# Designing a minibinder against a Bacteroidota Mop domain-containing protein

The site on this Mop domain-containing protein from Bacteroidota poses a mixed chemical problem: a binder has to cover hydrophobic side chains on β-strands while accommodating the polar and acidic groups around them.

Target sequence: MNSIQGKISSIETSGSLSLVGIETGAIHLTSIVIDTPDSLPLLKIGNEVQAIFKETEVAIGLEEKQKISLQNQLPGTVKRIEVSELLTKVVIQIETNEISSIITTKALQTLGLVEGMSVTALIKTNEIMISE

Starting minibinder, 69 residues: GETVREILESYFELVKDSESEEEFERRMDEIVDELVEELKDQVDVSPEMLRVLAENALQEMRIDYLKNQ

The two are predicted to dock like this:
């Protein structure tokens, strides 16, 4: 489970759904949750929160920005690669945060990932959870 | 009637005392179809998306619950 601490910078609510922006350093994260500021007081601009997401839901791209629907695009550097036969864990440094991505070993090979390489972590808005 | 948050909280009560992440996920899987059925008329999203968001909400509640132990 990955975690990045930041501050809520925006909240857009429609019905029971909220689109929540979270900022830390140069990082901007977007999460869609089934809560509103009225139902969950944590959802307040300026509140410190943890953005939490699974290692299996992190994709890796080689370009700084992708023209795809994945709103969370976090530039970083490959810090460590833990290879097994079918699956590979890639640890990415994003400013002061470390996150992990689990991809297939074939995807590692196709992308040519090596330590020190610049990459972008890609996460869907519905895969970001918010916690205190 | 019950709000979306109140419904989510009532279902969390059914799984909050799980001893491990694996047990929590297993027990969550046992209740999630019923949770989605109860929420479907209050949230205008597909059942597949509603399941994802509801599971995320229960997981968020578990994370907060464990921090306060």
């Amino acid at each position: 489970m990955n975690s990045i601490q930041g501050k809520i910078s925006s909240i857009e609510t429609s019905g029971s759904l909220s689109l929540v922006g979270i900022e830390t350093g140069a990082i901007h994260l977007t999460s869609i949750v089934i809560d509103t500021p009225d139902s969950l007081p944590l959802l307040k601009i300026g509140n410190e929160v943890q953005a939490i997401f699974k290692e299996t839901e992190v994709a890796i791209g080689l370009e700084e920005k992708q023209k795809i629907s994945l709103q969370n695009q976090l530039p970083g550097t490959v810090k460590r690669i833990e290879v097994s036969e079918l699956l590979t864990k890639v640890v990415i440094q994003i400013e002061t945060n470390e996150i992990s991505s689990i991809i297939t070993t074939k995807a590692l090979q196709t992308l040519g990932l090596v330590e020190g390489m610049s990459v972008t972590a890609l996460i869907k808005t519905n895969e970001i959870m918010i916690s205190e | 009637g019950e709000t979306v948050r109140e419904i989510l909280e009532s279902y969390f009560e059914l799984v909050k005392d799980s001893e491990s992440e694996e047990e929590f996920e297993r027990r969550m899987d046992e209740i999630v179809d019923e949770l989605v059925e109860e929420l479907k008329d209050q949230v205008d999203v597909s059942p597949e998306m509603l399941r994802v968001l509801a599971e995320n909400a229960l997981q968020e509640m578990r994370i907060d619950y464990l921090k306060n132990q």

All structures and outcomes here come from computational prediction and assessment of the interface, not from measurement.

At the start, the binder's third helix lies across target I32, I34, I52 and the stretch from N126 to E132, while its first helix reaches target S16, I34, D35 and S39. Each candidate is made from and compared with the baseline, the best design so far.

## E60M and I63R

Together, E60M and I63R are predicted to stabilize the complex. In helix 3, binder E60 hydrogen-bonds to the target's I130 backbone but sits near the like charge of target D35. Methionine gives up that bond, removes the charge and extends the packing from target M129 and I130 to I52 and S131. Binder R63 keeps isoleucine's contact with target I52 and adds a hydrogen bond to Q50.

Elsewhere, binder V45 gains contact with target L17, while binder Q59 loses its packing against target M129 and binder K67 its bond to target S131. Less repulsion and broader packing plausibly outweigh the losses, though neither change is tested alone. Both enter the baseline.

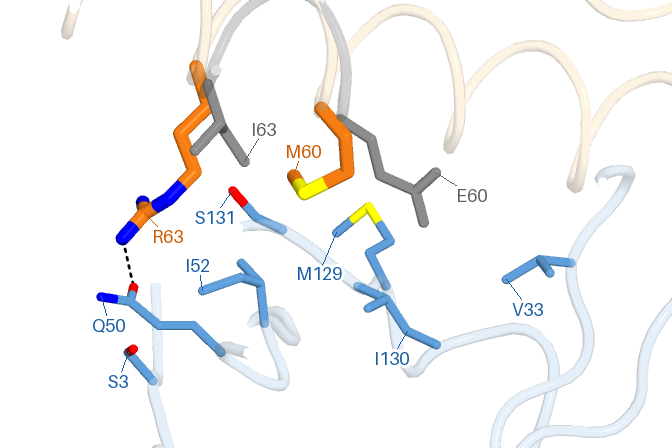
E60M and I63R near target Q50, I52 and M129 to S131, with old side chains in gray, new ones in orange and target residues in blue. Here and below, any dashes link polar atoms that lie close in one sampled model; the text follows the consensus of the predictions, so the two can differ.

## Q42M and R63L

The candidate with Q42M and R63L scores far below the baseline. Binder position 42, in helix 2, only grazes target S16 with either side chain. Binder L63 still rests against target I52 but cannot hydrogen-bond to Q50. Binder M60 also loses target I52 and S131, and binder V45 loses target L17. Arginine may help seat the helix, but Q42M could share the blame.

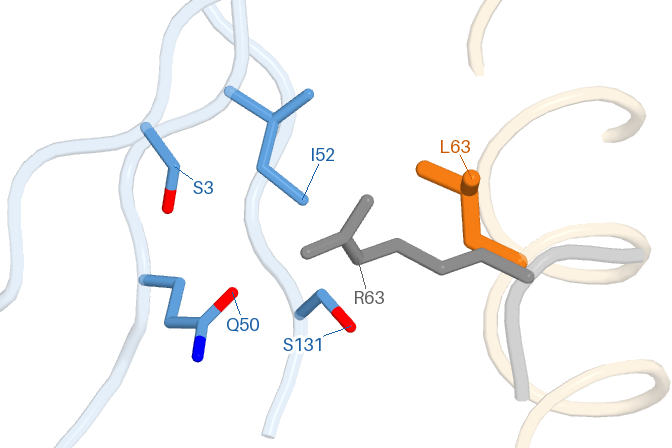
R63L with target S3, Q50, I52 and S131.

## A57L

A57L is expected to reduce affinity sharply. The binder's alanine, in helix 3, just brushes target I34, and with leucine the binder cannot be placed reliably. There may be too little room for a larger side chain.

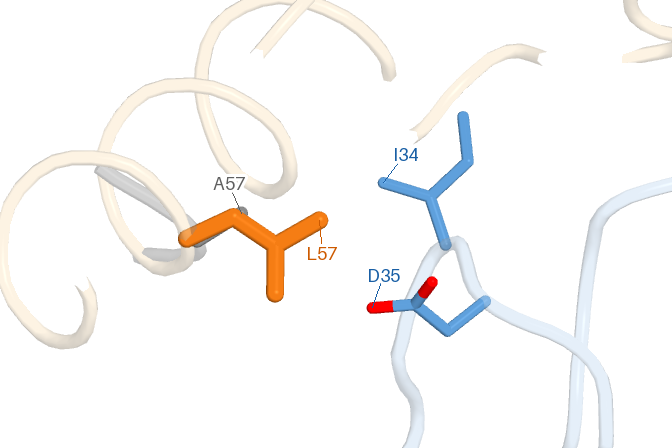
A57L beside target I34 and D35.

## Q42M and M60E

Combining Q42M with M60E ranks far lower, and no dependable binding arrangement emerges. The reversion replaces the methionine covering target I52 and M129 to S131 with a carboxylate, which is probably costly to bury. Its effect cannot be separated from that of Q42M.

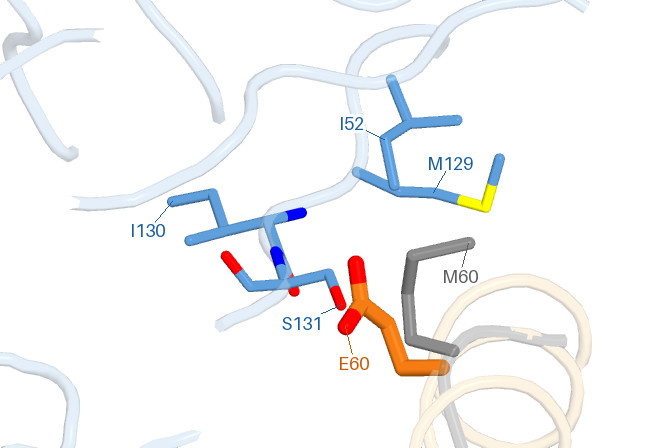
M60E with target I52, M129, I130 and S131.

## R5Q

R5Q is predicted to weaken binding greatly. Binder R5, in helix 1, forms a salt bridge with target D35 and leans on S39. Neutral glutamine keeps the S39 contact but loses the bridge, which points to the charge pair as the important part.

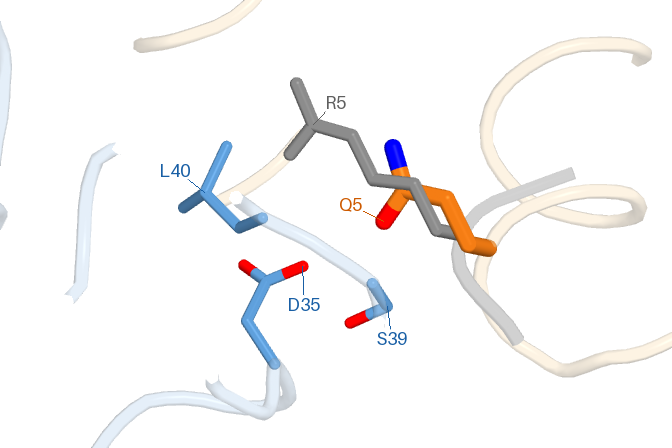
R5Q near target D35, S39 and L40.

## R5Y

With R5Y, the design scores far below the baseline. Tyrosine only skims target D35 and S39, so aromatic bulk appears to be no substitute for arginine's positive charge. The binder keeps R5.

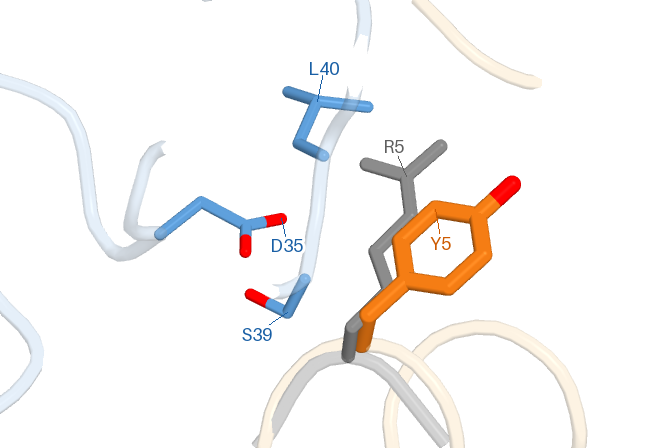
R5Y near target D35, S39 and L40.

## V4E and A57Y

V4E plus A57Y is predicted to destabilize the complex severely, leaving the binder's position uncertain. Binder V4, in helix 1, normally sits against target S16 and I34. Glutamate would bring charge to that isoleucine, and tyrosine could crowd it from helix 3. Either might account for the drop.

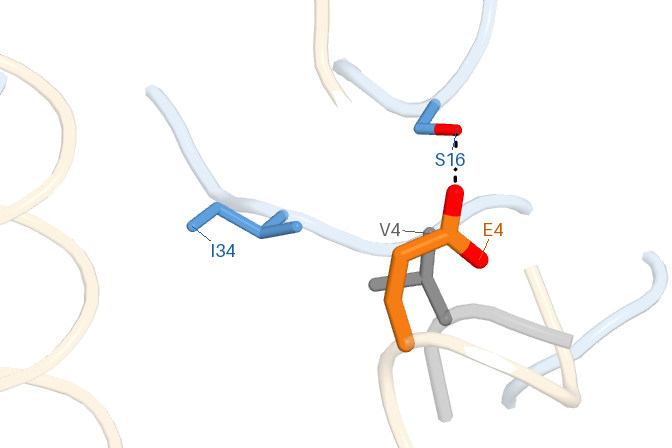
V4E beside target S16 and I34.

## L53M and R63L

The L53M and R63L candidate ranks far lower and yields no trustworthy model of the contacts. In the baseline, binder L53 in helix 3 nestles against target I32 and I34. Flexible methionine may fit there less well, while R63L removes the group that bonds to target Q50. Their shares are unresolved.

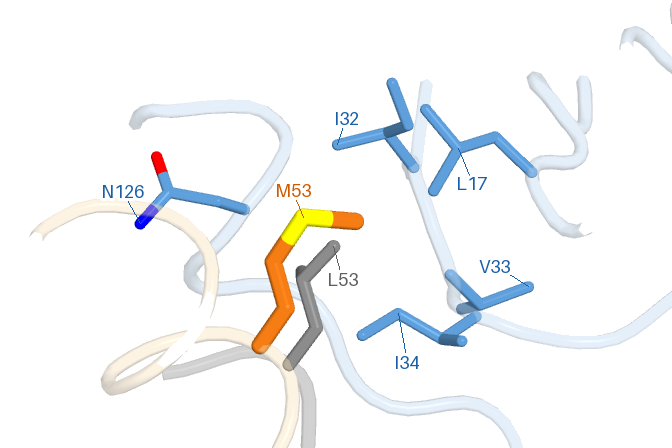
L53M among target L17, I32, I34 and N126.

## L8W and N56M

L8W with N56M is expected to reduce affinity greatly. Binder L8, in helix 1, lightly touches target I34, while binder N56, in helix 3, hydrogen-bonds to the target's N126 backbone and contacts M129. Methionine's side chain cannot donate that bond, and tryptophan may be too large. Both ideas are tentative because the candidate's placement is unreliable.

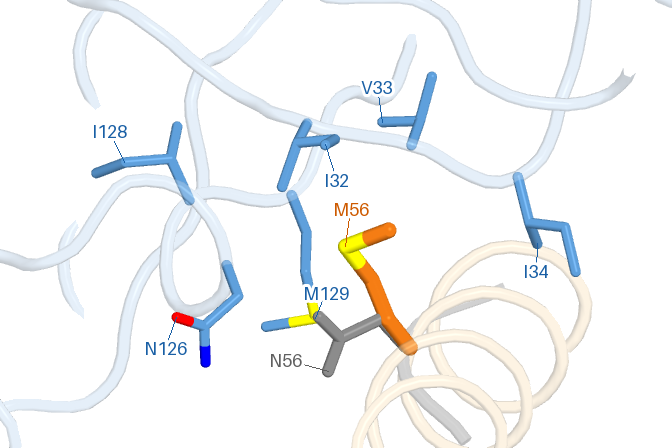
N56M, with the variant laid onto the earlier design's pose, near target I32, N126, I128 and M129.

## E48D and D64K

E48D and D64K together are predicted to strengthen binding. Both lie in helix 3, where position 48 makes no persistent target contact before or after. Binder D64 sits near the like charge of target E132, whereas lysine offers an opposite charge, although it hardly reaches E132 in this model. Relief of repulsion is the likelier explanation, but it is not isolated. Both changes are carried forward.

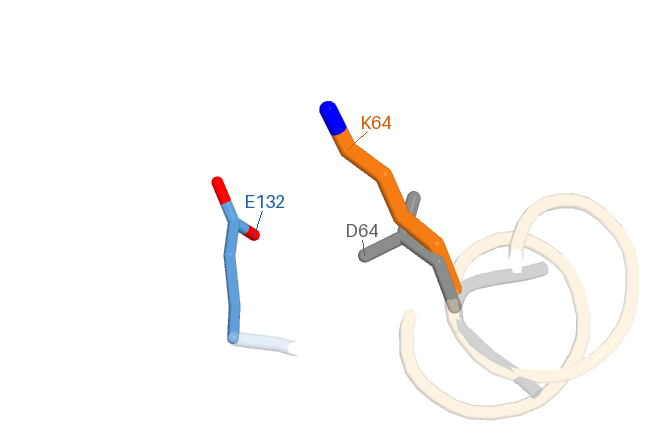
D64K beside target E132.

## R5Y and L53M

Pairing R5Y with L53M scores far below the new baseline, with no well-defined bound position. The pair removes the arginine that bridges to target D35 and alters the side chain facing target I32 and I34. R5Y is damaging alone, so this says little about L53M.

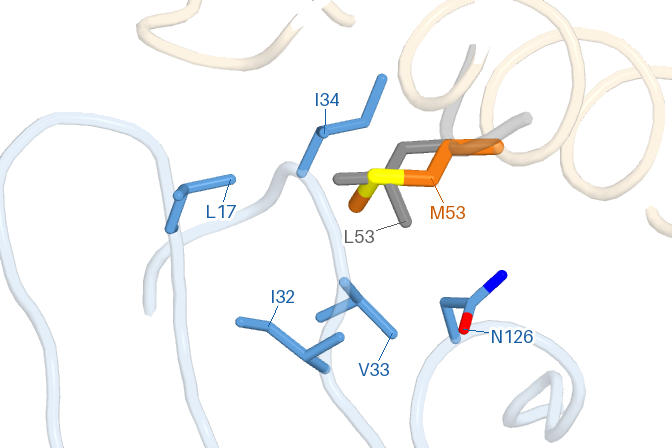
L53M with target L17, I32, I34 and N126.

## E2K and P47L

E2K and P47L leave the ranking essentially unchanged. Neither binder position, one in the opening loop and one in helix 3, engages the target consistently with either residue. Binder V45 loses its contact with target L17 at no evident net cost. The changes are not kept.

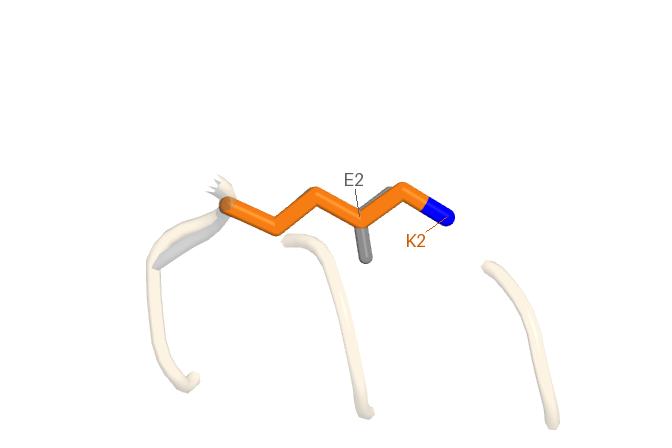
E2K, with no target residue close enough to be drawn.

## M60L and K67R

M60L and K67R are predicted to destabilize the complex substantially, and the model does not settle on a credible interface. Branched leucine may not follow the surface that binder M60 covers around target I52 and M129. Alternatively, arginine may disturb the hydrogen bond from binder K67, late in helix 3, to the target's E132 backbone.

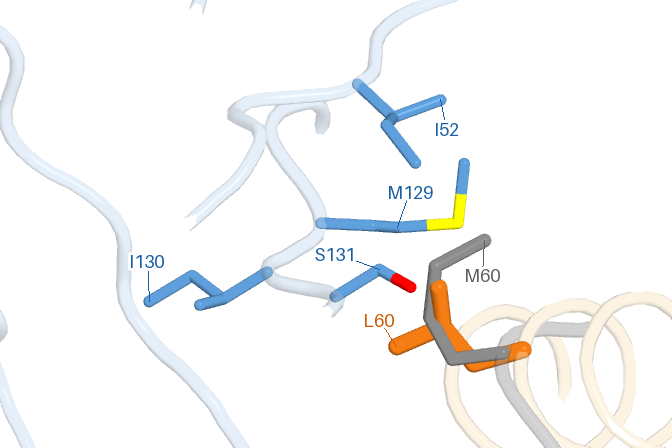
M60L with target I52, M129, I130 and S131.

## V52N

V52N is expected to enhance affinity. The binder's valine, in helix 3, simply rests against target N126. Asparagine keeps that contact and hydrogen-bonds to target N126 and E127, suggesting that a small amide suits this polar patch better than a hydrocarbon does. Binder K64 also settles against target E132. V52N joins the baseline.

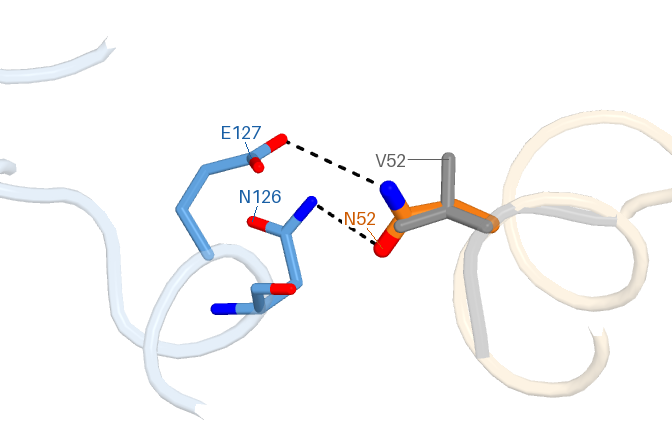
V52N beside target N126 and E127.

## L8M

L8M scores about level with the baseline. Methionine makes fuller contact with target I34 than leucine does, but binder N52 loses its packing against target N126. The effects may cancel, and L8 stays.

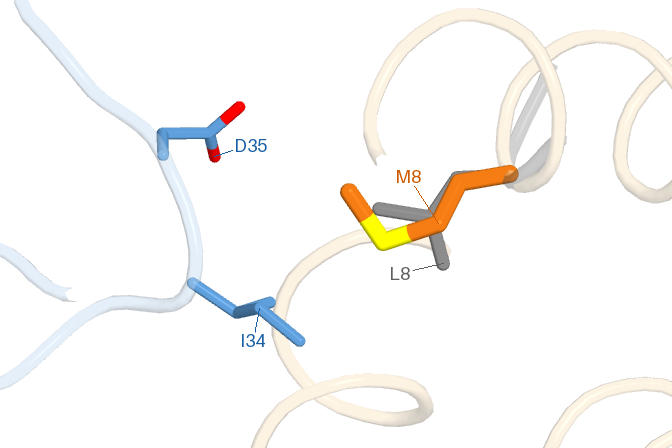
L8M near target I34 and D35.

## L53T and K67V

L53T with K67V is predicted to weaken binding markedly. The smaller, more polar threonine retains target I34 but no longer reaches I32. Valine loses lysine's hydrogen bond to the target's E132 backbone, and binder K64 stops packing against E132 too. Losses at either location could explain the result.

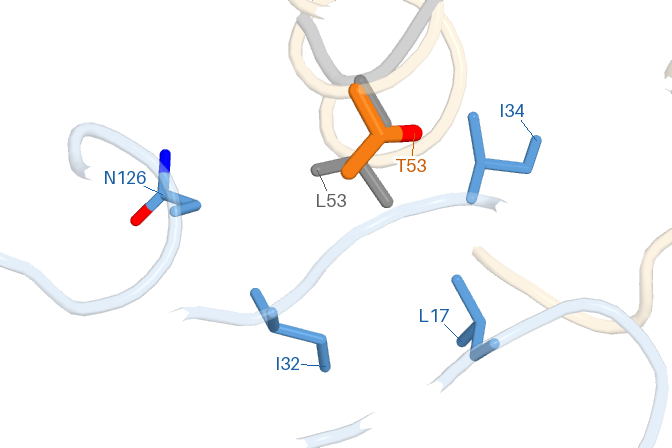
L53T among target L17, I32, I34 and N126.

## Q59I

Q59I is expected to leave affinity about the same. Binder Q59, in helix 3, has only glancing contact with target M1, K54 and M129, while isoleucine sits against M129. The contacts do not explain why this brings no gain. Q59 is retained.

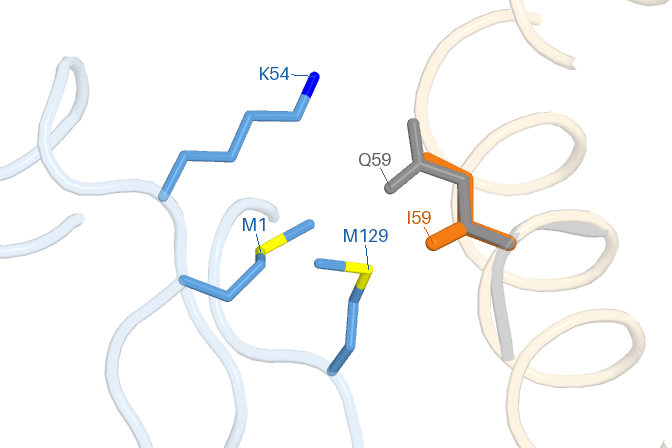
Q59I near target M1, K54 and M129.

## E55R

E55R ranks alongside the baseline and is not adopted. Neither side chain at this helix 3 position makes lasting contact with the target, which probably explains why reversing the charge matters so little.

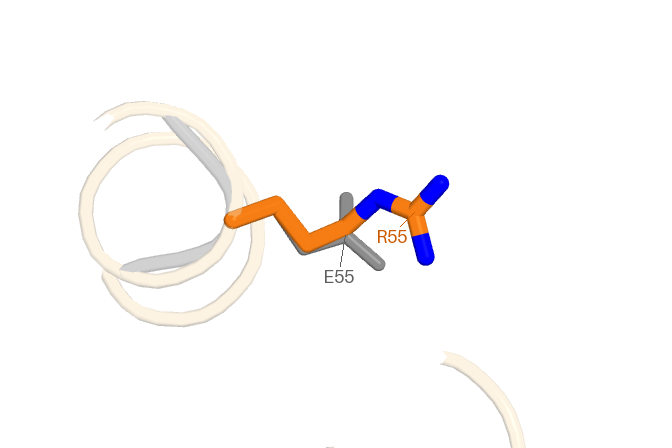
E55R, with no target residue close enough to be drawn.

## What this target wants from a binder

The best design is the V52N candidate, which carries E48D, V52N, E60M, I63R and D64K. It ranks far higher than the start, and its interface is predicted with confidence.

Final sequence: GETVREILESYFELVKDSESEEEFERRMDEIVDELVEELKDQVDVSPDMLRNLAENALQMMRRKYLKNQ

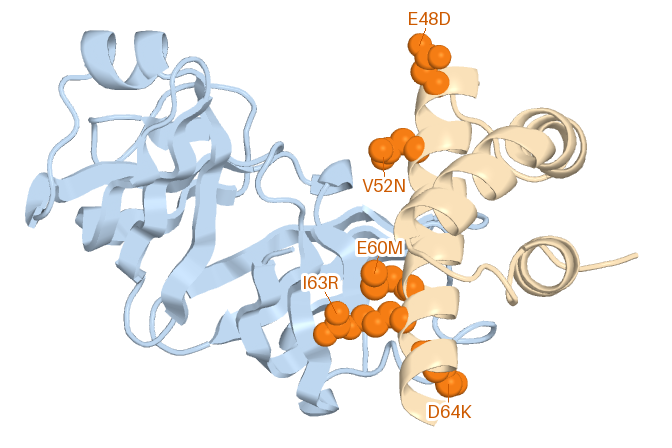
The whole final complex, with the target in pale blue, the binder in pale orange and side chains that differ from the start as orange spheres.

The predictions favor a closely fitted hydrophobic center. Binder V4, V43 and L53 cover the target's L17, I32 and I34 patch, binder M60 spans target I52 and M129 to S131, and binder M49 rests on target N126. Binder position 57 appears best kept small.

Around that center, they favor amides and positive charges. Binder N52 bonds to target N126 and E127, and binder N56 to the N126 backbone. In the final model, binder R5 and K64 form salt bridges with target D35 and E132 respectively, and binder K67 holds the E132 backbone. Binder R63 lies against target I52 and now bonds to S131 instead of Q50, so its polar partner is less certain. Support is clearest for binder R5, N52 and A57, where single changes isolate the effect.

The predictions argue against removing the charge at binder position 5 or adding bulk at 57. More tentatively, since the evidence comes from paired changes, they disfavor acids at 4, 60 and 64, leucine at 63, and replacing binder L53, N56, M60 or K67. Changes without steady target contact, and extra packing at binder positions 8 and 59, show no clear benefit of their own.